Student: The target is a tetratricopeptide repeat protein from Pseudomonadota: MASPHDLKRGVGLALEGDWDGAHAIAQQNESDPLFCWLHACLHKIEGDHGNSRYWYAKAGRRFEDFTKAEDELGAILASLT

The starting antibody Fv, numbered sequentially along each chain, is: VH: QVQLQESGPGLVKPSETLSLTCTVSGFSISDYNWHWVRQAPGKGLEWLGVISGSLETKYNTPFTSRLTISVDTSKNQFSLKLSSVTAADTAVYYCARSLKFGFDHWGQGTLVTVSS VL: EIVLTQSPDFQSVTPKEKVTITCRASQSVSNSLHWYQQKPDQSPKLLIKHANELESGIPSRFSGSGSGTDFTLTINSLEAEDAATYYCQQIKFLRATFGQGTKLEIK

In silico complex, binder last:
Amino acid sequence: MASPHDLKRGVGLALEGDWDGAHAIAQQNESDPLFCWLHACLHKIEGDHGNSRYWYAKAGRRFEDFTKAEDELGAILASLT
Amino acid sequence: QVQLQESGPGLVKPSETLSLTCTVSGFSISDYNWHWVRQAPGKGLEWLGVISGSLETKYNTPFTSRLTISVDTSKNQFSLKLSSVTAADTAVYYCARSLKFGFDHWGQGTLVTVSS
Amino acid sequence: EIVLTQSPDFQSVTPKEKVTITCRASQSVSNSLHWYQQKPDQSPKLLIKHANELESGIPSRFSGSGSGTDFTLTINSLEAEDAATYYCQQIKFLRATFGQGTKLEIK
Repeated sequence: MASPHDLKRGVGLALEGDWDGAHAIAQQNESDPLFCWLHACLHKIEGDHGNSRYWYAKAGRRFEDFTKAEDELGAILASLT
Repeated sequence: QVQLQESGPGLVKPSETLSLTCTVSGFSISDYNWHWVRQAPGKGLEWLGVISGSLETKYNTPFTSRLTISVDTSKNQFSLKLSSVTAADTAVYYCARSLKFGFDHWGQGTLVTVSS
Repeated sequence: EIVLTQSPDFQSVTPKEKVTITCRASQSVSNSLHWYQQKPDQSPKLLIKHANELESGIPSRFSGSGSGTDFTLTINSLEAEDAATYYCQQIKFLRATFGQGTKLEIK
């Protein structure tokens, strides 16, 4: 069961550098575009860019739109408020 | 098999720029994150910086003003430039790949000596 | 900056004994703590990812444990080829830090 509150927590964990915590939350909803966006960003951060691009496609977003991971995570968070 | 190989001058004069290249074979450099690590003689490992597949760079704080890491995707290479070197920069320099945060492939290392 | 402090700095060890090396982080790194082995005149080799995940091809006598700030690398039944320097490493937001290293020598 995954909600907008859970996604906000997932982005918060990613911003704190808790990759595993954030990834566990991203996995809770593999169809919601915002969860997919967090999922894509997490794989970009860890360097698994093939998997990252897969999740970007499901999110309807592009790998190349953000250079810095912190900026992208901030954008996800802003979209929830 | 994946190989990383450092290349560049082994001797650099003080105040000049240390320049190294890591040549990657076996997969595309754009698909992973790439690091430089050094080790002064008899000392431990010191992380210098990273360039990501999205071209984000991060440098270890003491090196922020002197270090540049860059990628040339057409040659499947990434490079290090360290300006204004002193004897304290004498070290073995390693390039490394990271995947899932582990540095799972390393070059063999190249000794760079800073001396007059 | 996250500082990793290993203990001990040096240990003379007997084959077949159990060896424990610790790594303490100055702030929580969750499970983003990795272990490397470096033999003389060689590049470092990844042993353990994410505190406790054994890298493919690494002997099962190596194991890791811990989370947060306190981590342990264990070598069960030490072999002579395990004489090396061991480093812990954290990575957060692409920034990495290594511990100062622990050198193991065979008695």

All structures and binding effects here are predictions, not measurements. What does heavy-chain L99W do?

Tutor: Computed binding holds steady, so the starting design remains the incumbent. Tryptophan rests against target D48 as leucine does and adds a hydrogen bond to it. Heavy-chain F101 gains a backbone bond to target E46, but heavy-chain K100 loses its salt bridge there, perhaps offsetting the gains.

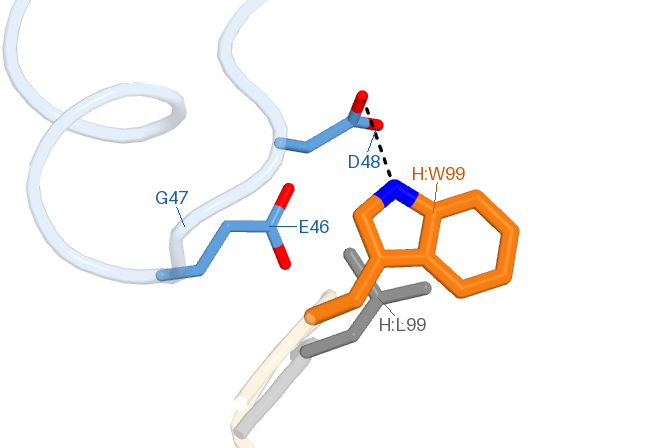
Heavy-chain L99W, with the old side chain gray, the new one orange and target E46, G47 and D48 blue. In every panel, a dashed line is a polar contact in that particular model; the discussion ignores those that don't recur across predictions.

Student: What about heavy-chain E56S?

Tutor: It is expected to hurt. Glutamate lies along target T67 and K68 and hydrogen-bonds to the backbone of A69. Serine may be too short for that, though this variant cannot be placed reliably.

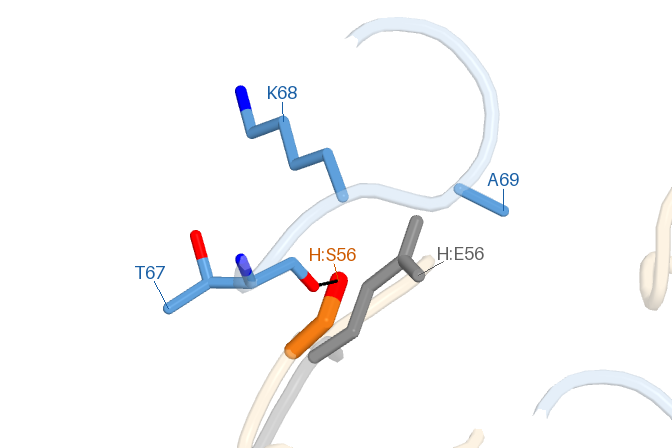
Heavy-chain E56S with target T67, K68 and A69.

Student: And heavy-chain E56N?

Tutor: Computed binding goes down sharply. The structure is again uncertain, so losing glutamate's contacts is only a plausible cause.

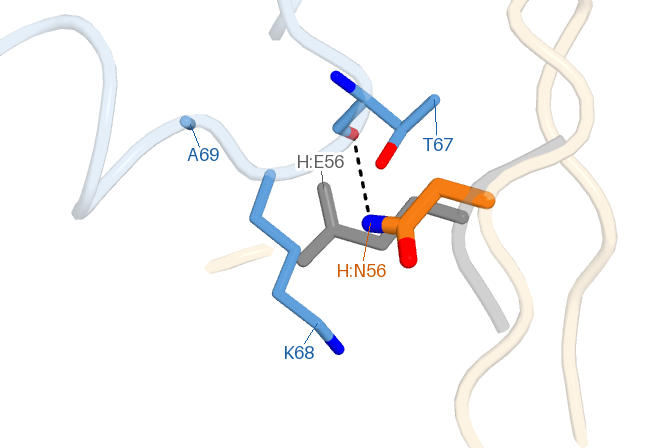
Heavy-chain E56N with target T67, K68 and A69.

Student: How does light-chain L94F fare?

Tutor: Computed binding is essentially unchanged. Leucine only grazes target I45, while phenylalanine settles against I45 and A69, but heavy-chain K100 loses its salt bridge to target E46. Leucine stays.

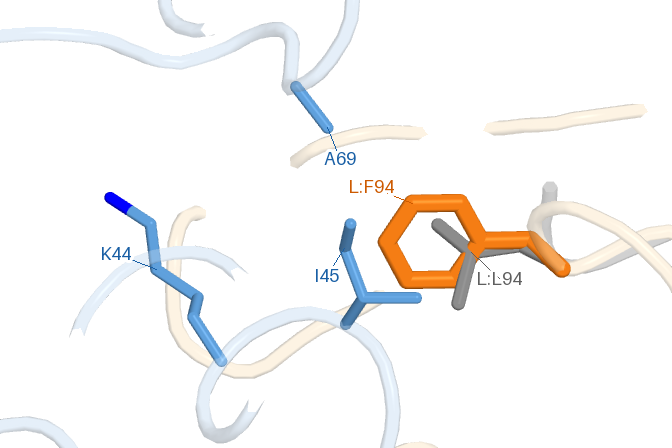
Light-chain L94F with target K44, I45 and A69.

Student: And light-chain N31S?

Tutor: No real effect is expected, so asparagine stays. Serine gives up the hydrogen bond to target D20, and light-chain K92 loses its bond to target E16, though new packing elsewhere may compensate.

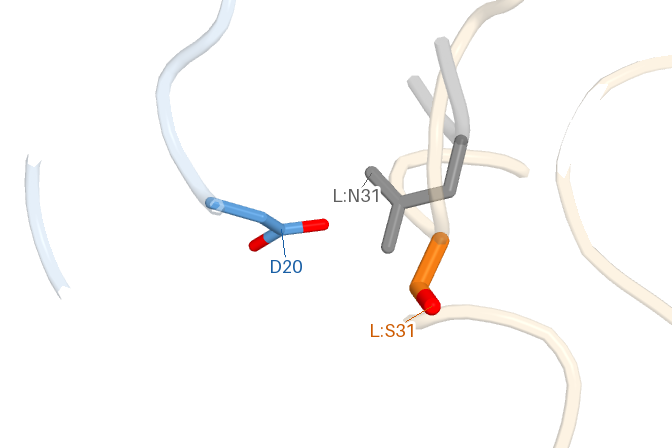
Light-chain N31S with target D20.

Student: Does the charge reversal in heavy-chain D31K matter?

Tutor: Computed binding stays level, and the incumbent stands. Both residues hydrogen-bond to target H49 through their backbone, which probably explains the tolerance.

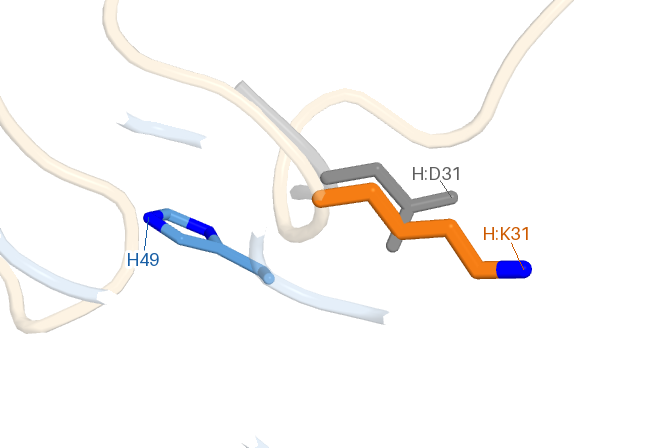
Heavy-chain D31K with target H49.

Student: What happens with light-chain V29F?

Tutor: Computed binding goes up, and this variant becomes the incumbent. In CDR-L1, valine has no lasting target contact, and phenylalanine only brushes target G17 and D18. Elsewhere, light-chain F93 and L94 gain packing against target I45, and heavy-chain F101 gains a backbone bond to target E46, while light-chain K92 loses its bond to target E16. The larger side chain may act indirectly, by adjusting nearby loops.

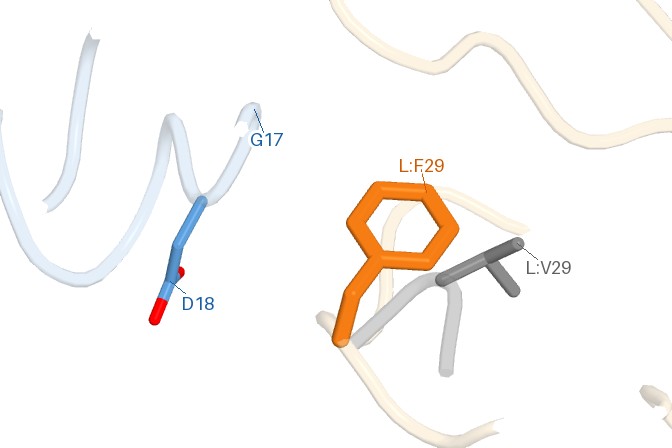
Light-chain V29F with target G17 and D18.

Student: On that background, what does light-chain K92G do?

Tutor: The replacement is expected to hurt. Lysine leans on target G17, whereas glycine makes no consistent contact and may loosen CDR-L3. New packing between light-chain S30 and target D18 apparently cannot compensate.

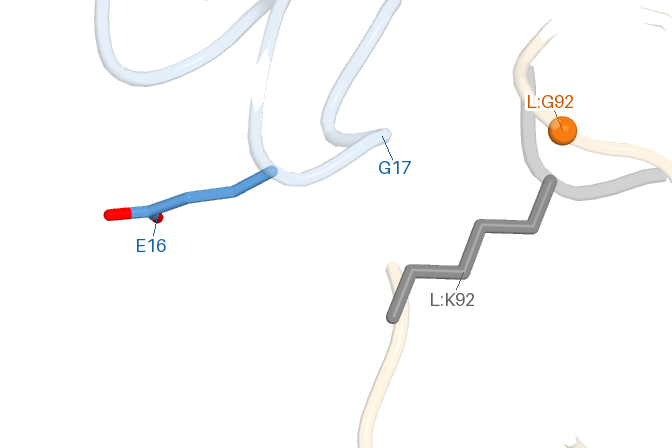
Light-chain K92G with target E16 and G17.

Student: And heavy-chain S30M?

Tutor: Computed binding hardly moves, so serine stays. Either residue reaches target H49 with a backbone hydrogen bond, which needs no particular side chain.

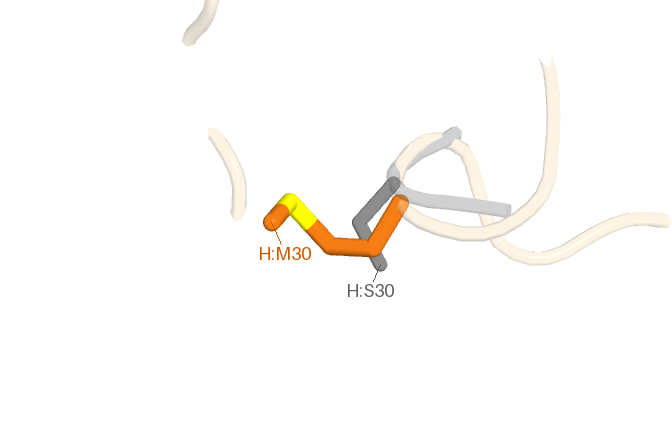
Heavy-chain S30M, with no target residue near enough to draw.

Student: What about heavy-chain S52D?

Tutor: It is expected to hurt badly. Serine has no stable target contact, and aspartate merely skims target T67. However, heavy-chain S54 loses its packing against target K44 and its bond to T67, and heavy-chain D31 loses its bond to target H49. The added charge and bulk probably disturb how CDR-H2 sits.

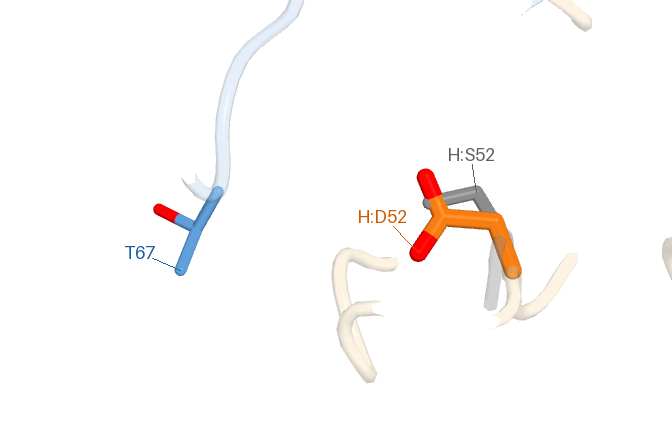
Heavy-chain S52D with target T67.

Student: How do heavy-chain F101M and light-chain F93L fare together?

Tutor: They are expected to help, and both enter the incumbent. Methionine keeps the packing against target W19 and E46 and the backbone bond to E46, but drops I45. Leucine keeps target L15 and E70 while giving up I45, A69 and L73. Slimmer hydrophobic side chains may fit more comfortably, but the contacts do not explain the gain, and neither replacement can be credited alone.

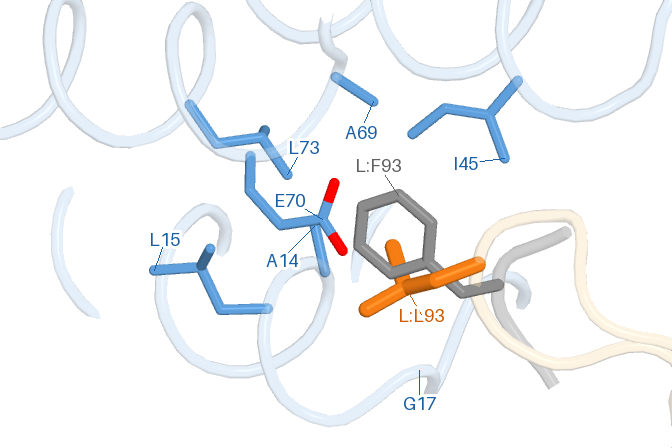
Light-chain F93L with target residues including L15, I45, A69, E70 and L73.

Student: What does heavy-chain Y32S do?

Tutor: Computed binding goes down. Tyrosine's backbone bond to target H49 gives way to a bond from serine to the backbone of target G47, and heavy-chain D31 also lets go of H49. The ring may hold CDR-H1 in position.

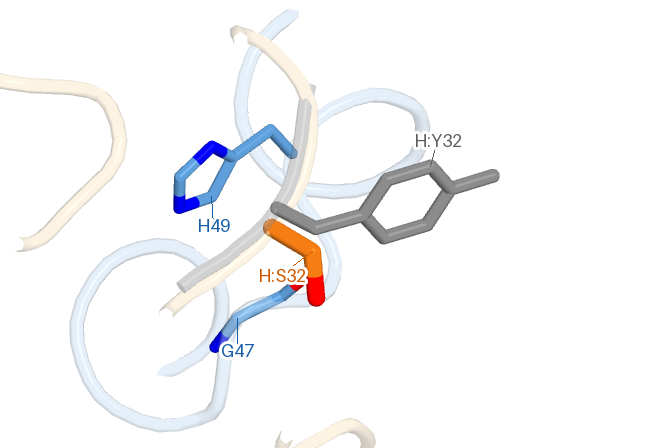
Heavy-chain Y32S with target G47 and H49.

Student: And heavy-chain E56N on the present incumbent?

Tutor: Computed binding drops steeply. Asparagine still lies against target T67 and K68 but misses the A69 backbone bond, and heavy-chain N33 loses its bond to target H49. Glutamate's reach seems to outweigh any repulsion from nearby target E70.

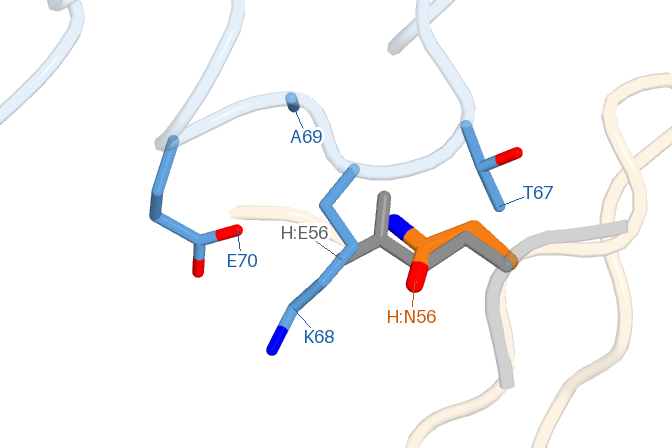
Heavy-chain E56N with target T67, K68, A69 and E70.

Student: What about heavy-chain S98H?

Tutor: This is expected to hurt. Serine lightly touches target E46 and G47, and histidine adds only a glancing contact with I45. Heavy-chain M101 loses its packing and backbone bond with target E46, suggesting that the ring displaces CDR-H3, at a cost that new bonds elsewhere to target K44 and D20 do not repay.

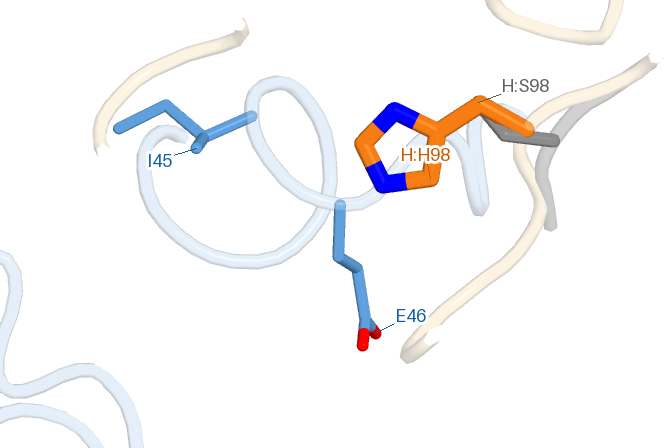
Heavy-chain S98H with target I45 and E46.

Student: And light-chain L94R?

Tutor: It sends computed binding down. Arginine trades leucine's hydrophobic contact with target I45 for a hydrogen bond to the K44 backbone. Other light-chain contacts appear, but heavy-chain D31, Y32 and N33 all lose their bonds to target H49, perhaps because the antibody shifts.

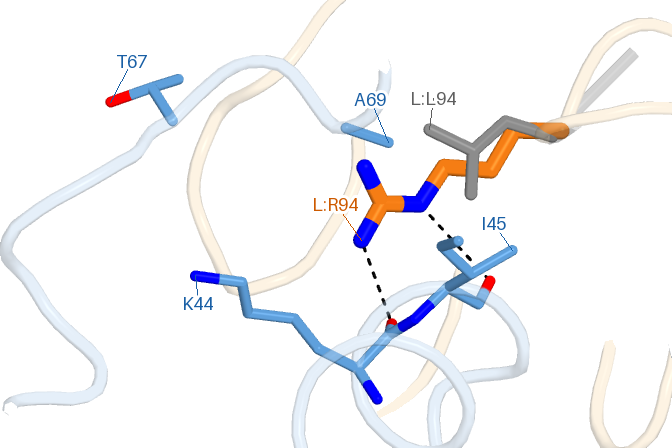
Light-chain L94R with target K44, I45, T67 and A69.

Student: How about heavy-chain S30G with D31E?

Tutor: The pair is expected to be neutral and is not carried forward. Both backbone bonds to target H49 persist, in keeping with the earlier variants here.

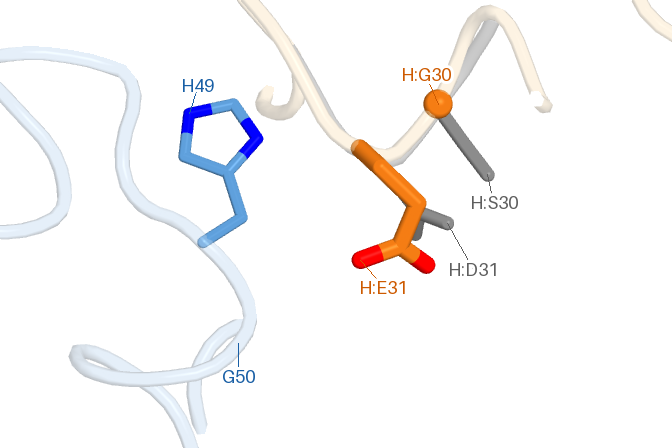
Heavy-chain S30G and D31E with target H49 and G50.

Student: What does heavy-chain L99F do?

Tutor: Computed binding goes up, making this the incumbent. Phenylalanine keeps leucine's contact with target D48, and heavy-chain K100 now packs there too. The ring may position that lysine, but size alone is an unlikely explanation, since tryptophan is neutral on the starting background.

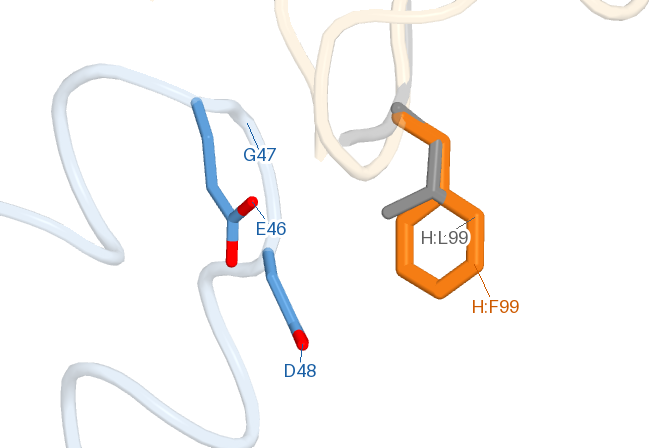
Heavy-chain L99F with target E46, G47 and D48.

Student: Which design ranks highest overall?

Tutor: The one combining light-chain V29F and F93L with heavy-chain L99F and F101M. Its computed binding is far above the start's, and its interface is predicted with confidence: VH: QVQLQESGPGLVKPSETLSLTCTVSGFSISDYNWHWVRQAPGKGLEWLGVISGSLETKYNTPFTSRLTISVDTSKNQFSLKLSSVTAADTAVYYCARSFKMGFDHWGQGTLVTVSS VL: EIVLTQSPDFQSVTPKEKVTITCRASQSFSNSLHWYQQKPDQSPKLLIKHANELESGIPSRFSGSGSGTDFTLTINSLEAEDAATYYCQQIKLLRATFGQGTKLEIK

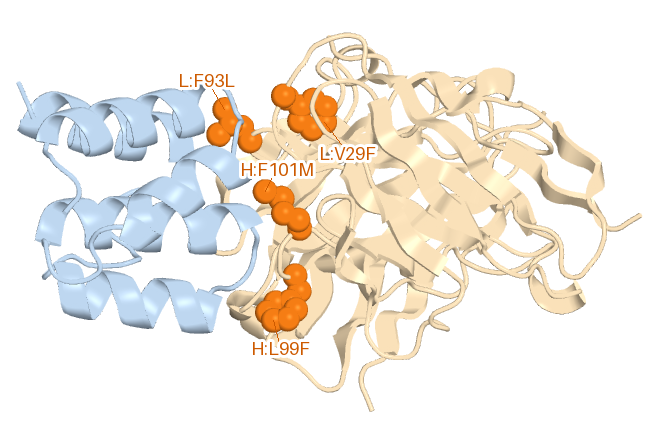
The final complex, with the target pale blue, the antibody pale orange and side chains that differ from the start as orange spheres.

Student: So what does this target want from a binder?

Tutor: The predictions favor a CDR-H3 fitted closely to target E46 and D48. That means heavy-chain F99 against D48, K100 supplying a positive charge for it, and hydrophobic M101 against target W19, with backbone bonds to E46. Heavy-chain position 56 favors glutamate, long enough to reach the backbone of target A69.

On the light chain, they favor hydrophobic residues at 93 and 94 against target L15 and I45, lysine at 92 against target G17, and phenylalanine at 29 in a supporting role. Heavy-chain 30 and 31 meet target H49 through their backbones and tolerate varied side chains, while heavy-chain Y32 is best kept.

They disfavor shortening heavy-chain E56, putting aspartate at heavy-chain 52 or histidine at 98 in place of the small serines, stripping the side chain from light-chain K92, and placing arginine at light-chain 94.